# Fitting a Nanobody to Dihydroneopterin Aldolase

Let us begin with the surface our nanobody covers. It belongs to an archaeal dihydroneopterin aldolase, and it consists of a short strand with helices and loops around it.

Here is the target: MDIEDRYFKNISSRERVIFEGAITMGALFHQFVGTPVNSENAETLEKSIKEAMELQPCIEEVEVKIDRKMLEEAKSKFNYVSLNGDMLDIRVVSKYADKKAVLRMEYIEELKYPLMYVEDINE

And here is the starting nanobody: QLQLVESGGGLVQAGGSLRLSCTASGSVLNMGWFRQGPGKEREFVAYILPELGITYYADSVKGRFTISRDNAKNTLYLQMNSLKSEDTAVYYCAAQTGPEIGEHVWGKGTRVTVSS

Predicted structure:
């Protein structure tokens, strides 16, 4: 049984890299929102997320940065805060055949919103 | 209603070990352990994201405590080794019930007392 012929025959390589990048980006955001984080474990969490997500199909590279200033400003009398989208800066590079896509999630000050979008597609 | 039931607490001498358990009555996603010592505020101890295979810990327990989960039994564990008097606390199990749900459901806690 050929999985590509059965399930992906109807989409192009360009469509495939966008799909795989977007579903990976969504899964990363979806899984990590609410997890406890502080400035001392943020780097370990960034590396763990990067490594886990880079194992996904068609993912070439994942970079995750957690905003340390926002962690410190959100710091309370507890030794953690709940990770939210505002403090995440994520870059996912997906590749399939001769196509690459770069997907981003970043907080946009003008929008006051963590925007997910396709930054670039190389053909 | 989802319920989390902790067990395994008790009295132990410094340097000793205990294993805590937390059984969930329904579907949970991410889980962790928190604790509250006498006269102190509740603090994070350990957390597990089983779908990604990620675990992480507070610096104060790293290398001494191990979090794990048995999905078949819907049970979370905390293996606590090389216990210190400052580990004395009520230990709480907490769970996220679904994606993007930042709020945790909490257990009633299990008391751990470490004597010197």
């Amino acid at each position: 049984m050929d999985i590509e012929d059965r399930y992906f025959k109807n989409i192009s390589s360009r469509e495939r890299v966008i799909f795989e990048g977007a579903i990976t980006m969504g899964a990363l955001f979806h899984q990590f929102v609410g997890t406890p984080v502080n400035s001392e474990n943020a780097e370990t969490l960034e590396k763990s997320i990067k490594e886990a997500m880079e194992l996904q199909p068609c993912i070439e590279e994942v970079e995750v940065k957690i905003d340390r200033k926002m962690l410190e400003e959100a710091k309370s009398k507890f030794n953690y805060v709940s990770l939210n989208g505002d403090m995440l800066d994520i870059r996912v590079v997906s590749k399939y055949a001769d196509k690459k896509a770069v997907l981003r999630m970043e907080y946009i000050e003008e929008l006051k919103y963590p925007l997910m979008y396709v930054e670039d597609i190389n053909e | 209603q989802l319920q989390l039931v902790e067990s395994g607490g008790g009295l132990v001498q410094a340097g000793g070990s205990l294993r805590l358990s937390c059984t969930a009555s329904g579907s949970v996603l991410n889980m962790g352990w928190f604790r509250q010592g006498p006269g102190k505020e509740r603090e994070f101890v350990a957390y597990i994201l089983p779908e990604l295979g990620i675990t992480y810990y507070a610096d104060s327990v790293k290398g001494r405590f191990t979090i794990s989960r048995d999905n078949a039994k819907n049970t979370l564990y905390l293996q606590m080794n090389s216990l210190k008097s400052e580990d004395t606390a009520v230990y709480y199990c907490a769970a996220q019930t679904g994606p993007e749900i930042g709020e945790h459901v909490w257990g009633k806690g299990t008391r751990v007392t470490v004597s010197s």

Numbering runs sequentially along each chain and follows no antibody scheme. On the target, G34, T35 and P36 form the strand. Just before them come V33 and the helical residues H30, Q31 and F32. Another helix presents N41, T44, L45, S48 and A52, and a loop supplies K77 through Y80.

The binder sets F34, F44, Y47 and Y56 around target P36, and L49, L52 and I54 against target F32. Each design modifies the current lead, initially this starting sequence, and is compared with it. Every structure here is modeled, so take each effect on binding as a prediction, with no measurement behind it.

## 1. G102Y

We start with G102Y, which is predicted to be tolerated, with binding about unchanged. The binder's glycine only brushes target G34 and S82, whereas tyrosine lies against target V33, G34 and N84. There seems to be room for a ring here, but the extra contact brings no evident benefit, so we keep the starting sequence.

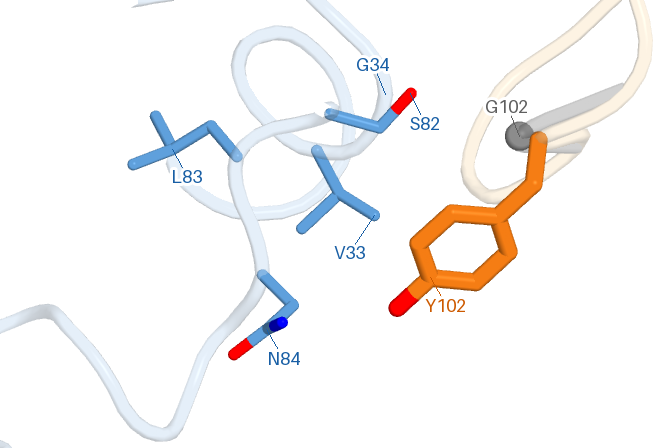
G102Y is shown beside target V33, G34, S82 and N84, with the old side chain gray, the new one orange and target residues blue. Throughout, dashed lines are the polar contacts of just the one model drawn; the text follows the consensus of the predictions, so the two can differ.

## 2. Y47F

With Y47F, computed binding goes down. The binder's tyrosine rests on target T35 and P36, and with phenylalanine the nanobody can no longer be placed reliably. Only a hydroxyl is removed, which suggests that it matters, although it has no identified hydrogen bond to the target and the contacts leave its role unexplained. Y47 stays.

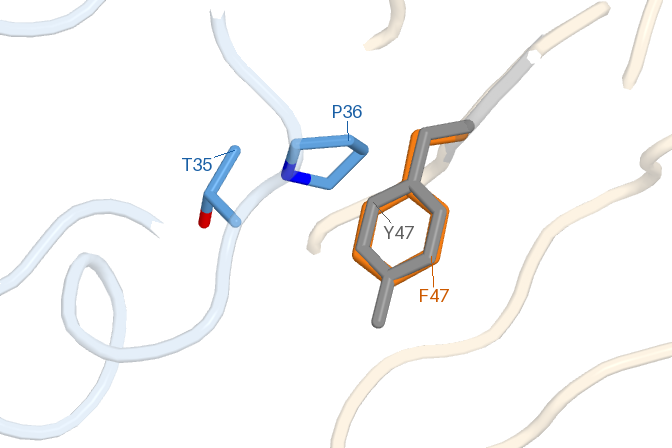
Y47F is shown with target T35 and P36.

## 3. G102L

G102L leaves computed binding about where it was. Leucine turns the glycine's faint contact into packing against target V33 and S82, while binder E51 stops packing against target Q31. Neither an aromatic nor an aliphatic side chain makes much difference, so this position looks permissive toward hydrophobic bulk. The current lead keeps its glycine.

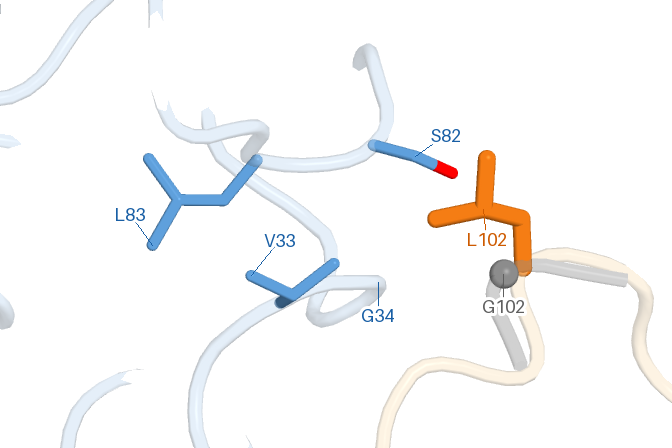
G102L is shown with target V33, G34, S82 and L83.

## 4. L49H, E51G, Y56F and E100D

Together, L49H, E51G, Y56F and E100D are predicted to be severely damaging. In the current lead, L49 sits against target F32 and T35, while E51, Y56 and E100 form hydrogen bonds to the target's Q31, P36 backbone and H30, respectively. The variant has no dependable binding arrangement.

The substitutions put a polar ring in a hydrophobic spot and remove or shorten hydrogen-bonding groups. Any of these could contribute, and none is carried forward.

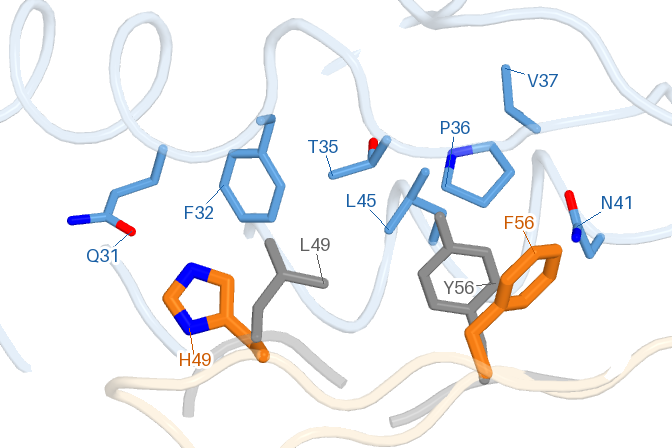
Y56F and L49H are laid onto the earlier design's pose, near target F32, T35, P36 and N41.

## 5. Y56L

Y56L is predicted to improve binding. The tyrosine hydrogen-bonds to the backbone of target P36 and presses against target P36, N41 and L45. Leucine cannot make that bond and merely grazes target T35, P36, N41 and T44. Binder L49, E51 and E100 also lose packing against target T35, Q31 and H30, respectively.

The contacts therefore do not explain the gain, though a smaller side chain may be easier to accommodate between strand and helix. This design becomes the current lead.

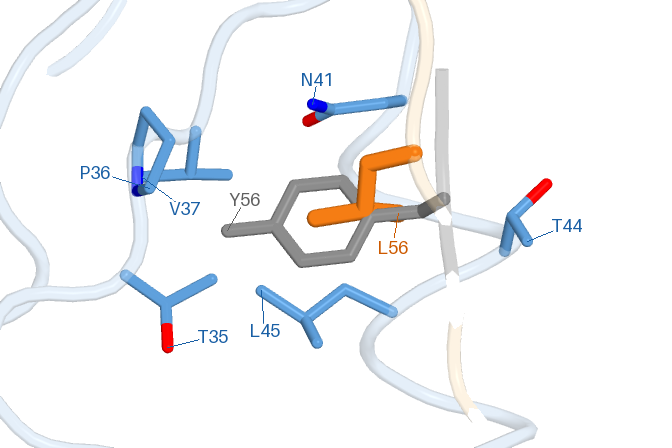
Y56L is shown among target T35, P36, N41, T44 and L45.

## 6. N30L, L52H, L56F and G102D

Computed binding goes down sharply with N30L, L52H, L56F and G102D. Beforehand, binder N30 hydrogen-bonds to the backbone of target Q31, binder L52 leans on target Q31 and F32, and binder L56 and G102 make only glancing contacts. Afterward, no trustworthy complex emerges.

Leucine cannot reproduce the asparagine's bond, and histidine may suit target F32 poorly, but the added bulk and charge at the other positions are also suspects. We keep the current lead.

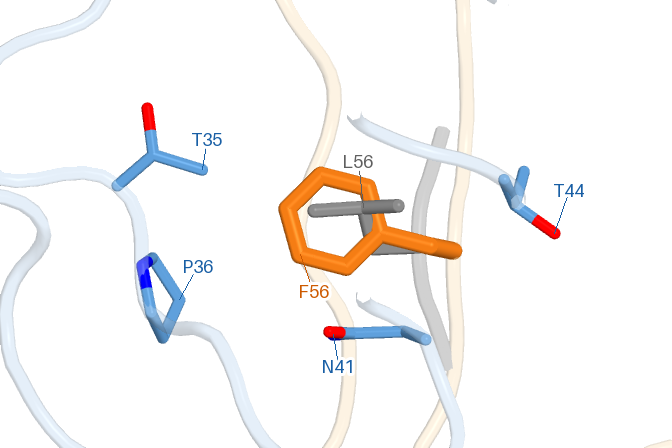
L56F is laid onto the earlier design's pose, beside target T35, P36, N41 and T44.

## 7. P99G and H104A

The pair P99G and H104A is predicted to impair binding greatly. The proline rests against target H30, whereas glycine holds no lasting contact. The histidine skims target G34, and alanine skims target G34, P36 and S82.

The whole nanobody also shifts. Its L49 and I54 gain contact with target Q31 and A52, respectively, and its D59 moves away from the like charge of target E40. However, binder F44 loses both its backbone hydrogen bond to target N79 and its packing against target Y80. Trading rigid proline for flexible glycine may loosen the binding loop, though we cannot separate that from H104A. Neither is kept.

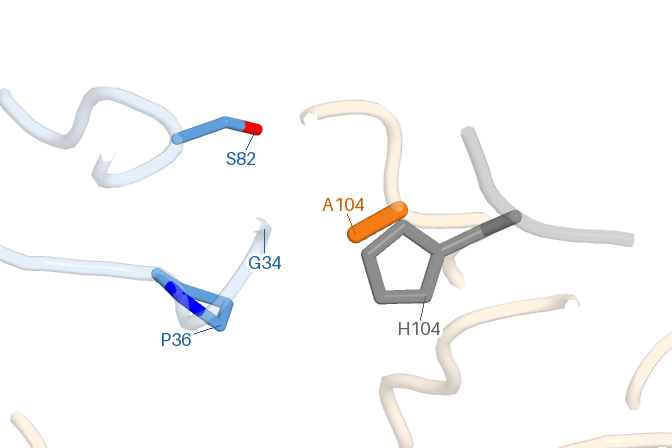
H104A is shown with target G34, P36 and S82.

## 8. I54S

On its own, I54S is predicted to be highly damaging. In the current lead, the isoleucine lies against the helix at target S48, and with serine the model finds no convincing placement for the binder. Serine is both smaller and more polar, so a reasonable inference is that this position needs some hydrophobic bulk. We retain isoleucine.

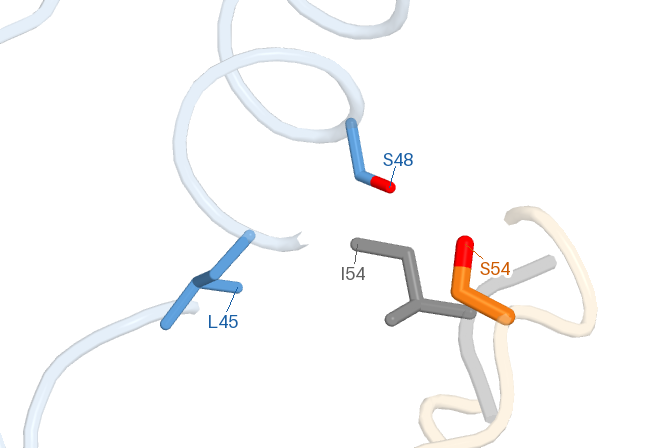
I54S is laid onto the earlier design's pose, next to target L45 and S48.

## 9. Y47L

Y47L is predicted to diminish binding drastically. The tyrosine covers target T35 and P36, but the leucine variant settles into no reliable position. Aromatic rings often stack well on proline, which leucine may imitate poorly. Since phenylalanine also falls short in design 2, the preference seems to be for the whole tyrosine, and we keep it.

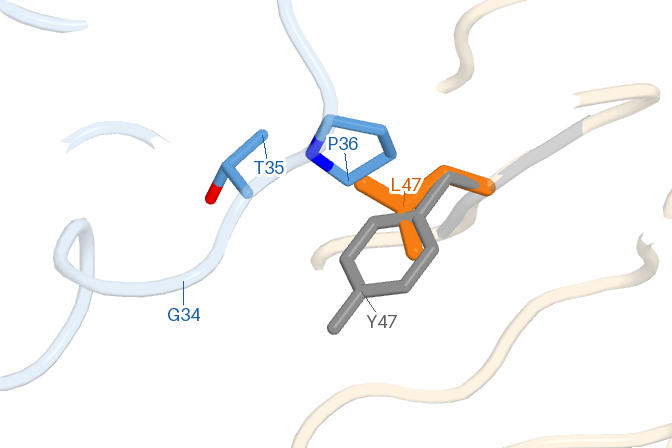
Y47L is laid onto the earlier design's pose, against target G34, T35 and P36.

## 10. L52V

L52V is predicted to be tolerated, with no clear change in binding. Leucine contacts target Q31 and F32, while the shorter valine contacts target F32 and A52. Both offer a hydrophobic surface to the phenylalanine, which may be why they are interchangeable. The current lead is unchanged.

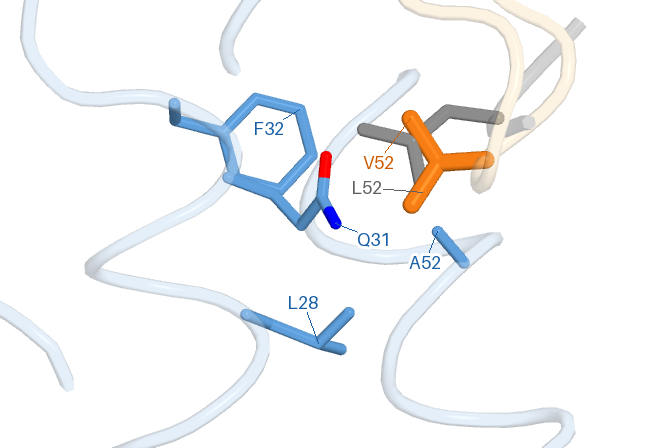
L52V is shown with target L28, Q31, F32 and A52.

## 11. L52V, Q96Y, G98Y and E103A

Now L52V comes with Q96Y, G98Y and E103A, and computed binding goes up. Valine holds the contact with target F32 but lacks leucine's contact with target Q31. At binder position 96, a hydrogen bond to the backbone of target V33 gives way to a light touch on target H30 and V33.

The new Y98 reaches target H30, where glycine had no stable contact, and binder H104 settles against target G34. Position 103 loses its charge and has no persistent contact before or after. Because L52V alone is neutral, the gain probably involves the other substitutions, though we cannot say which. All four enter the current lead.

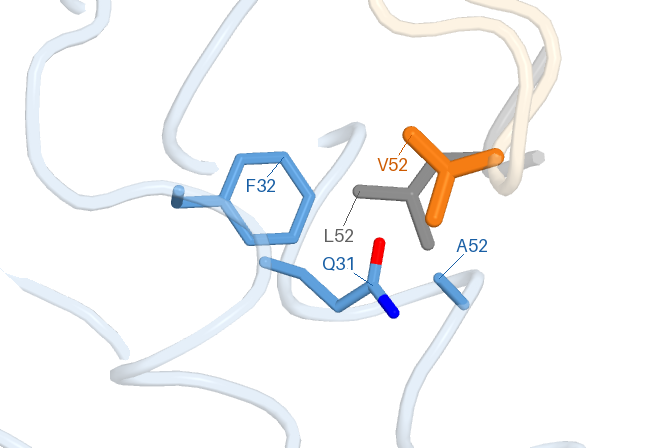
L52V is shown with target Q31, F32 and A52.

## 12. Y47S, L49G, I54L and Y98V

Combining Y47S, L49G, I54L and Y98V is predicted to impair binding severely. The current lead has Y47 on target T35 and P36, L49 on target F32, I54 on target S48 and Y98 on target H30. The variant yields no credible bound structure.

Much of that packing surface is cut away. Earlier designs make the loss of Y47 a likely contributor, but they do not tell us that every substitution here is harmful. The set is left behind.

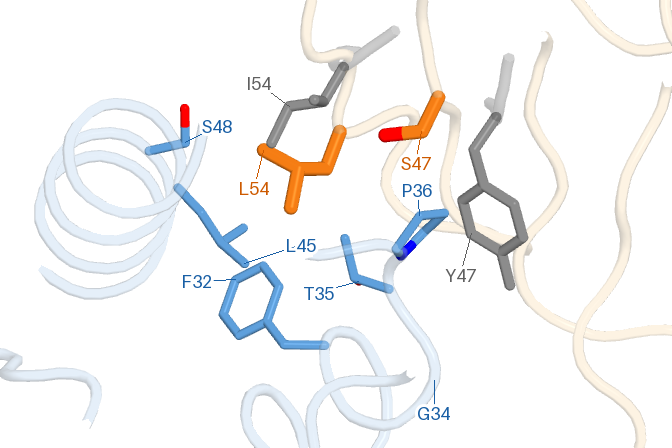
I54L and Y47S are shown with target F32, T35, P36, L45 and S48.

## 13. I54L and Y96N

Paired together, I54L and Y96N are predicted to boost binding. Where isoleucine presses on target S48, leucine lightly meets target T44, L45 and S48. Asparagine keeps the tyrosine's slight contact with target V33 but not with target H30, and binder Y98 also stops packing against that histidine.

These lighter contacts offer no clear explanation, and neither substitution can take the credit alone. Leucine does preserve the hydrophobic bulk that position 54 seems to need. Both substitutions join the current lead.

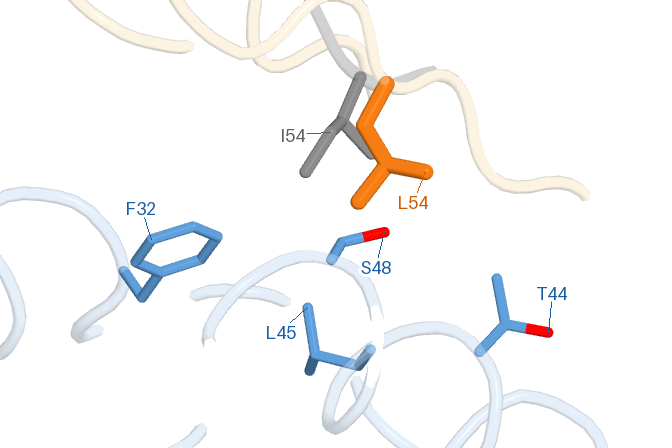
I54L is shown with target F32, T44, L45 and S48.

## 14. L29G

With L29G, computed binding holds about steady. The leucine only grazes target H30 and Q31, and glycine makes no consistent contact. This side chain apparently adds little to the interface, but removing it offers no clear gain, so L29 remains.

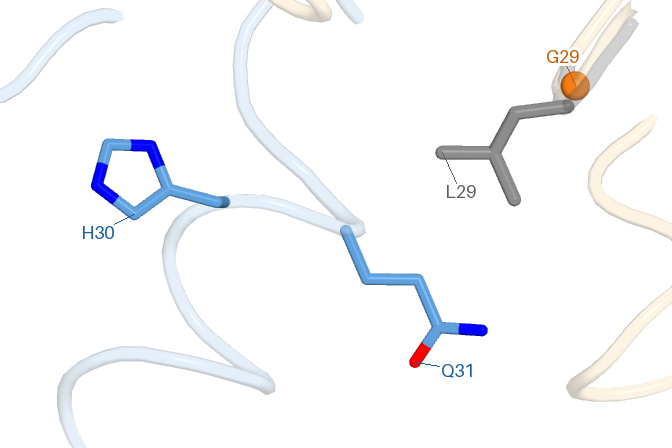
L29G is shown near target H30 and Q31.

## 15. L54R and I101F

L54R with I101F is predicted to be strongly damaging. Arginine replaces leucine's light contacts with packing against target T44 and a hydrogen bond to target S48. Phenylalanine rests on target H30, just as isoleucine does.

Nothing in those contacts accounts for the loss. Partly burying a charge may cost more than the hydrogen bond returns, which would fit the result with polar serine at position 54, but the larger ring at 101 could also be responsible. We take neither forward.

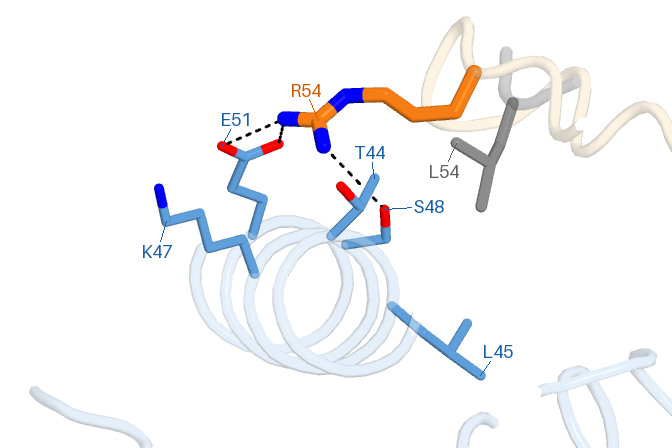
L54R is shown with target T44, L45, K47, S48 and E51.

## 16. Y47W, E51D, L56S and N96Y

For Y47W, E51D, L56S and N96Y, computed binding goes down steeply. In the current lead, Y47 lies on target T35 and P36, E51 hydrogen-bonds to target Q31, and L56 and N96 touch the target lightly. The variant's placement is too uncertain to assign contacts.

Tryptophan may be too bulky for the tyrosine's site, and aspartate may be too short to reach its partner. We cannot disentangle these effects from the other two substitutions, and the current lead stands.

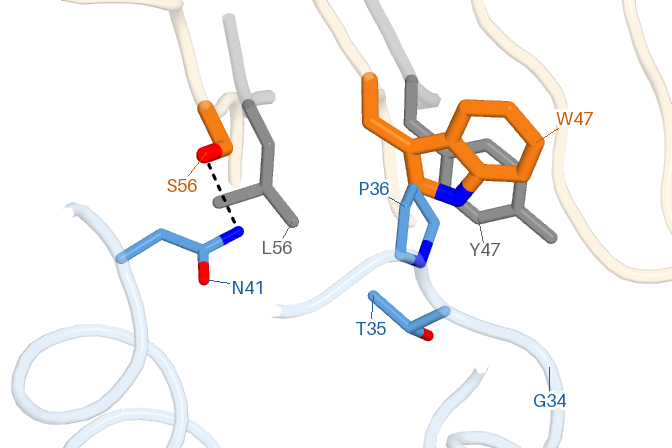
Y47W and L56S are laid onto the earlier design's pose, near target G34, T35, P36 and N41.

## 17. N30L

N30L by itself is predicted to diminish binding greatly. Asparagine hydrogen-bonds to the backbone of target Q31, while leucine maintains no contact with the target. The two are similar in size, so the polar amide is probably what matters. This substitution may also explain some of the loss in design 6. We keep N30.

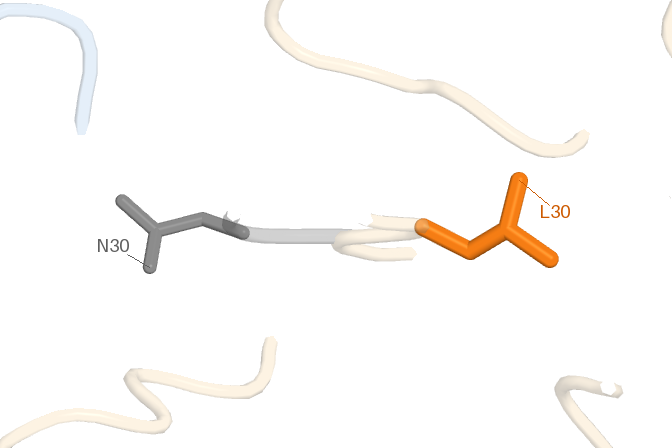
N30L is shown with the old binder laid onto the new pose and no target residue close enough to be drawn.

## What this target wants from a binder

The best overall is design 13, which carries L52V, I54L, Y56L, Q96N, G98Y and E103A relative to the start. It is predicted to bind far better than the starting nanobody, and its interface is modeled with confidence.

Here is its sequence: QLQLVESGGGLVQAGGSLRLSCTASGSVLNMGWFRQGPGKEREFVAYILPEVGLTLYADSVKGRFTISRDNAKNTLYLQMNSLKSEDTAVYYCAANTYPEIGAHVWGKGTRVTVSS

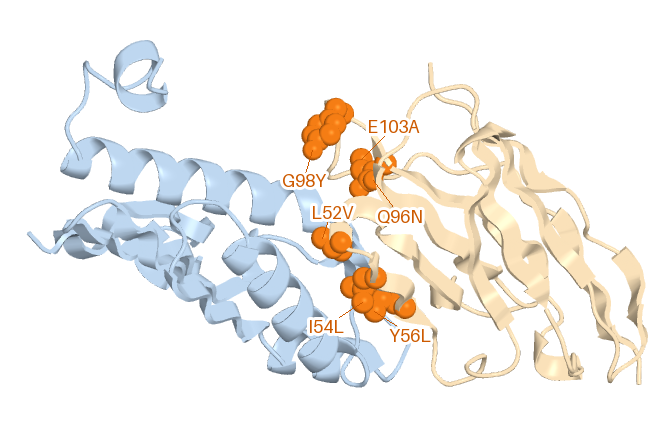
The final complex shows the target in pale blue and the binder in pale orange, with side chains that differ from the start as orange spheres.

The predictions favor an aromatic center over the target's strand. Binder Y47 covers target T35 and P36, and every design replacing it fares worse. Binder F34 and F44 meet target P36 and Y80, with the F44 backbone bonded to target N79, although neither position is varied here.

Around that center, they favor asparagine at binder position 30 for the backbone of target Q31, with binder E51 keeping its own bond to that residue. Aliphatic side chains suit the helices: binder L49 and V52 against target F32, leucine or isoleucine at 54, and leucine over tyrosine at 56. Binder N96, Y98 and A103 are supported only in combinations, while positions 29 and 102 accept the single substitutions tried.

The predictions argue against replacing binder Y47, removing the amide at 30, putting a polar side chain at 54, or changing P99 and H104 together to glycine and alanine. On this surface, they favor preserving a few specific interactions over simply adding contact.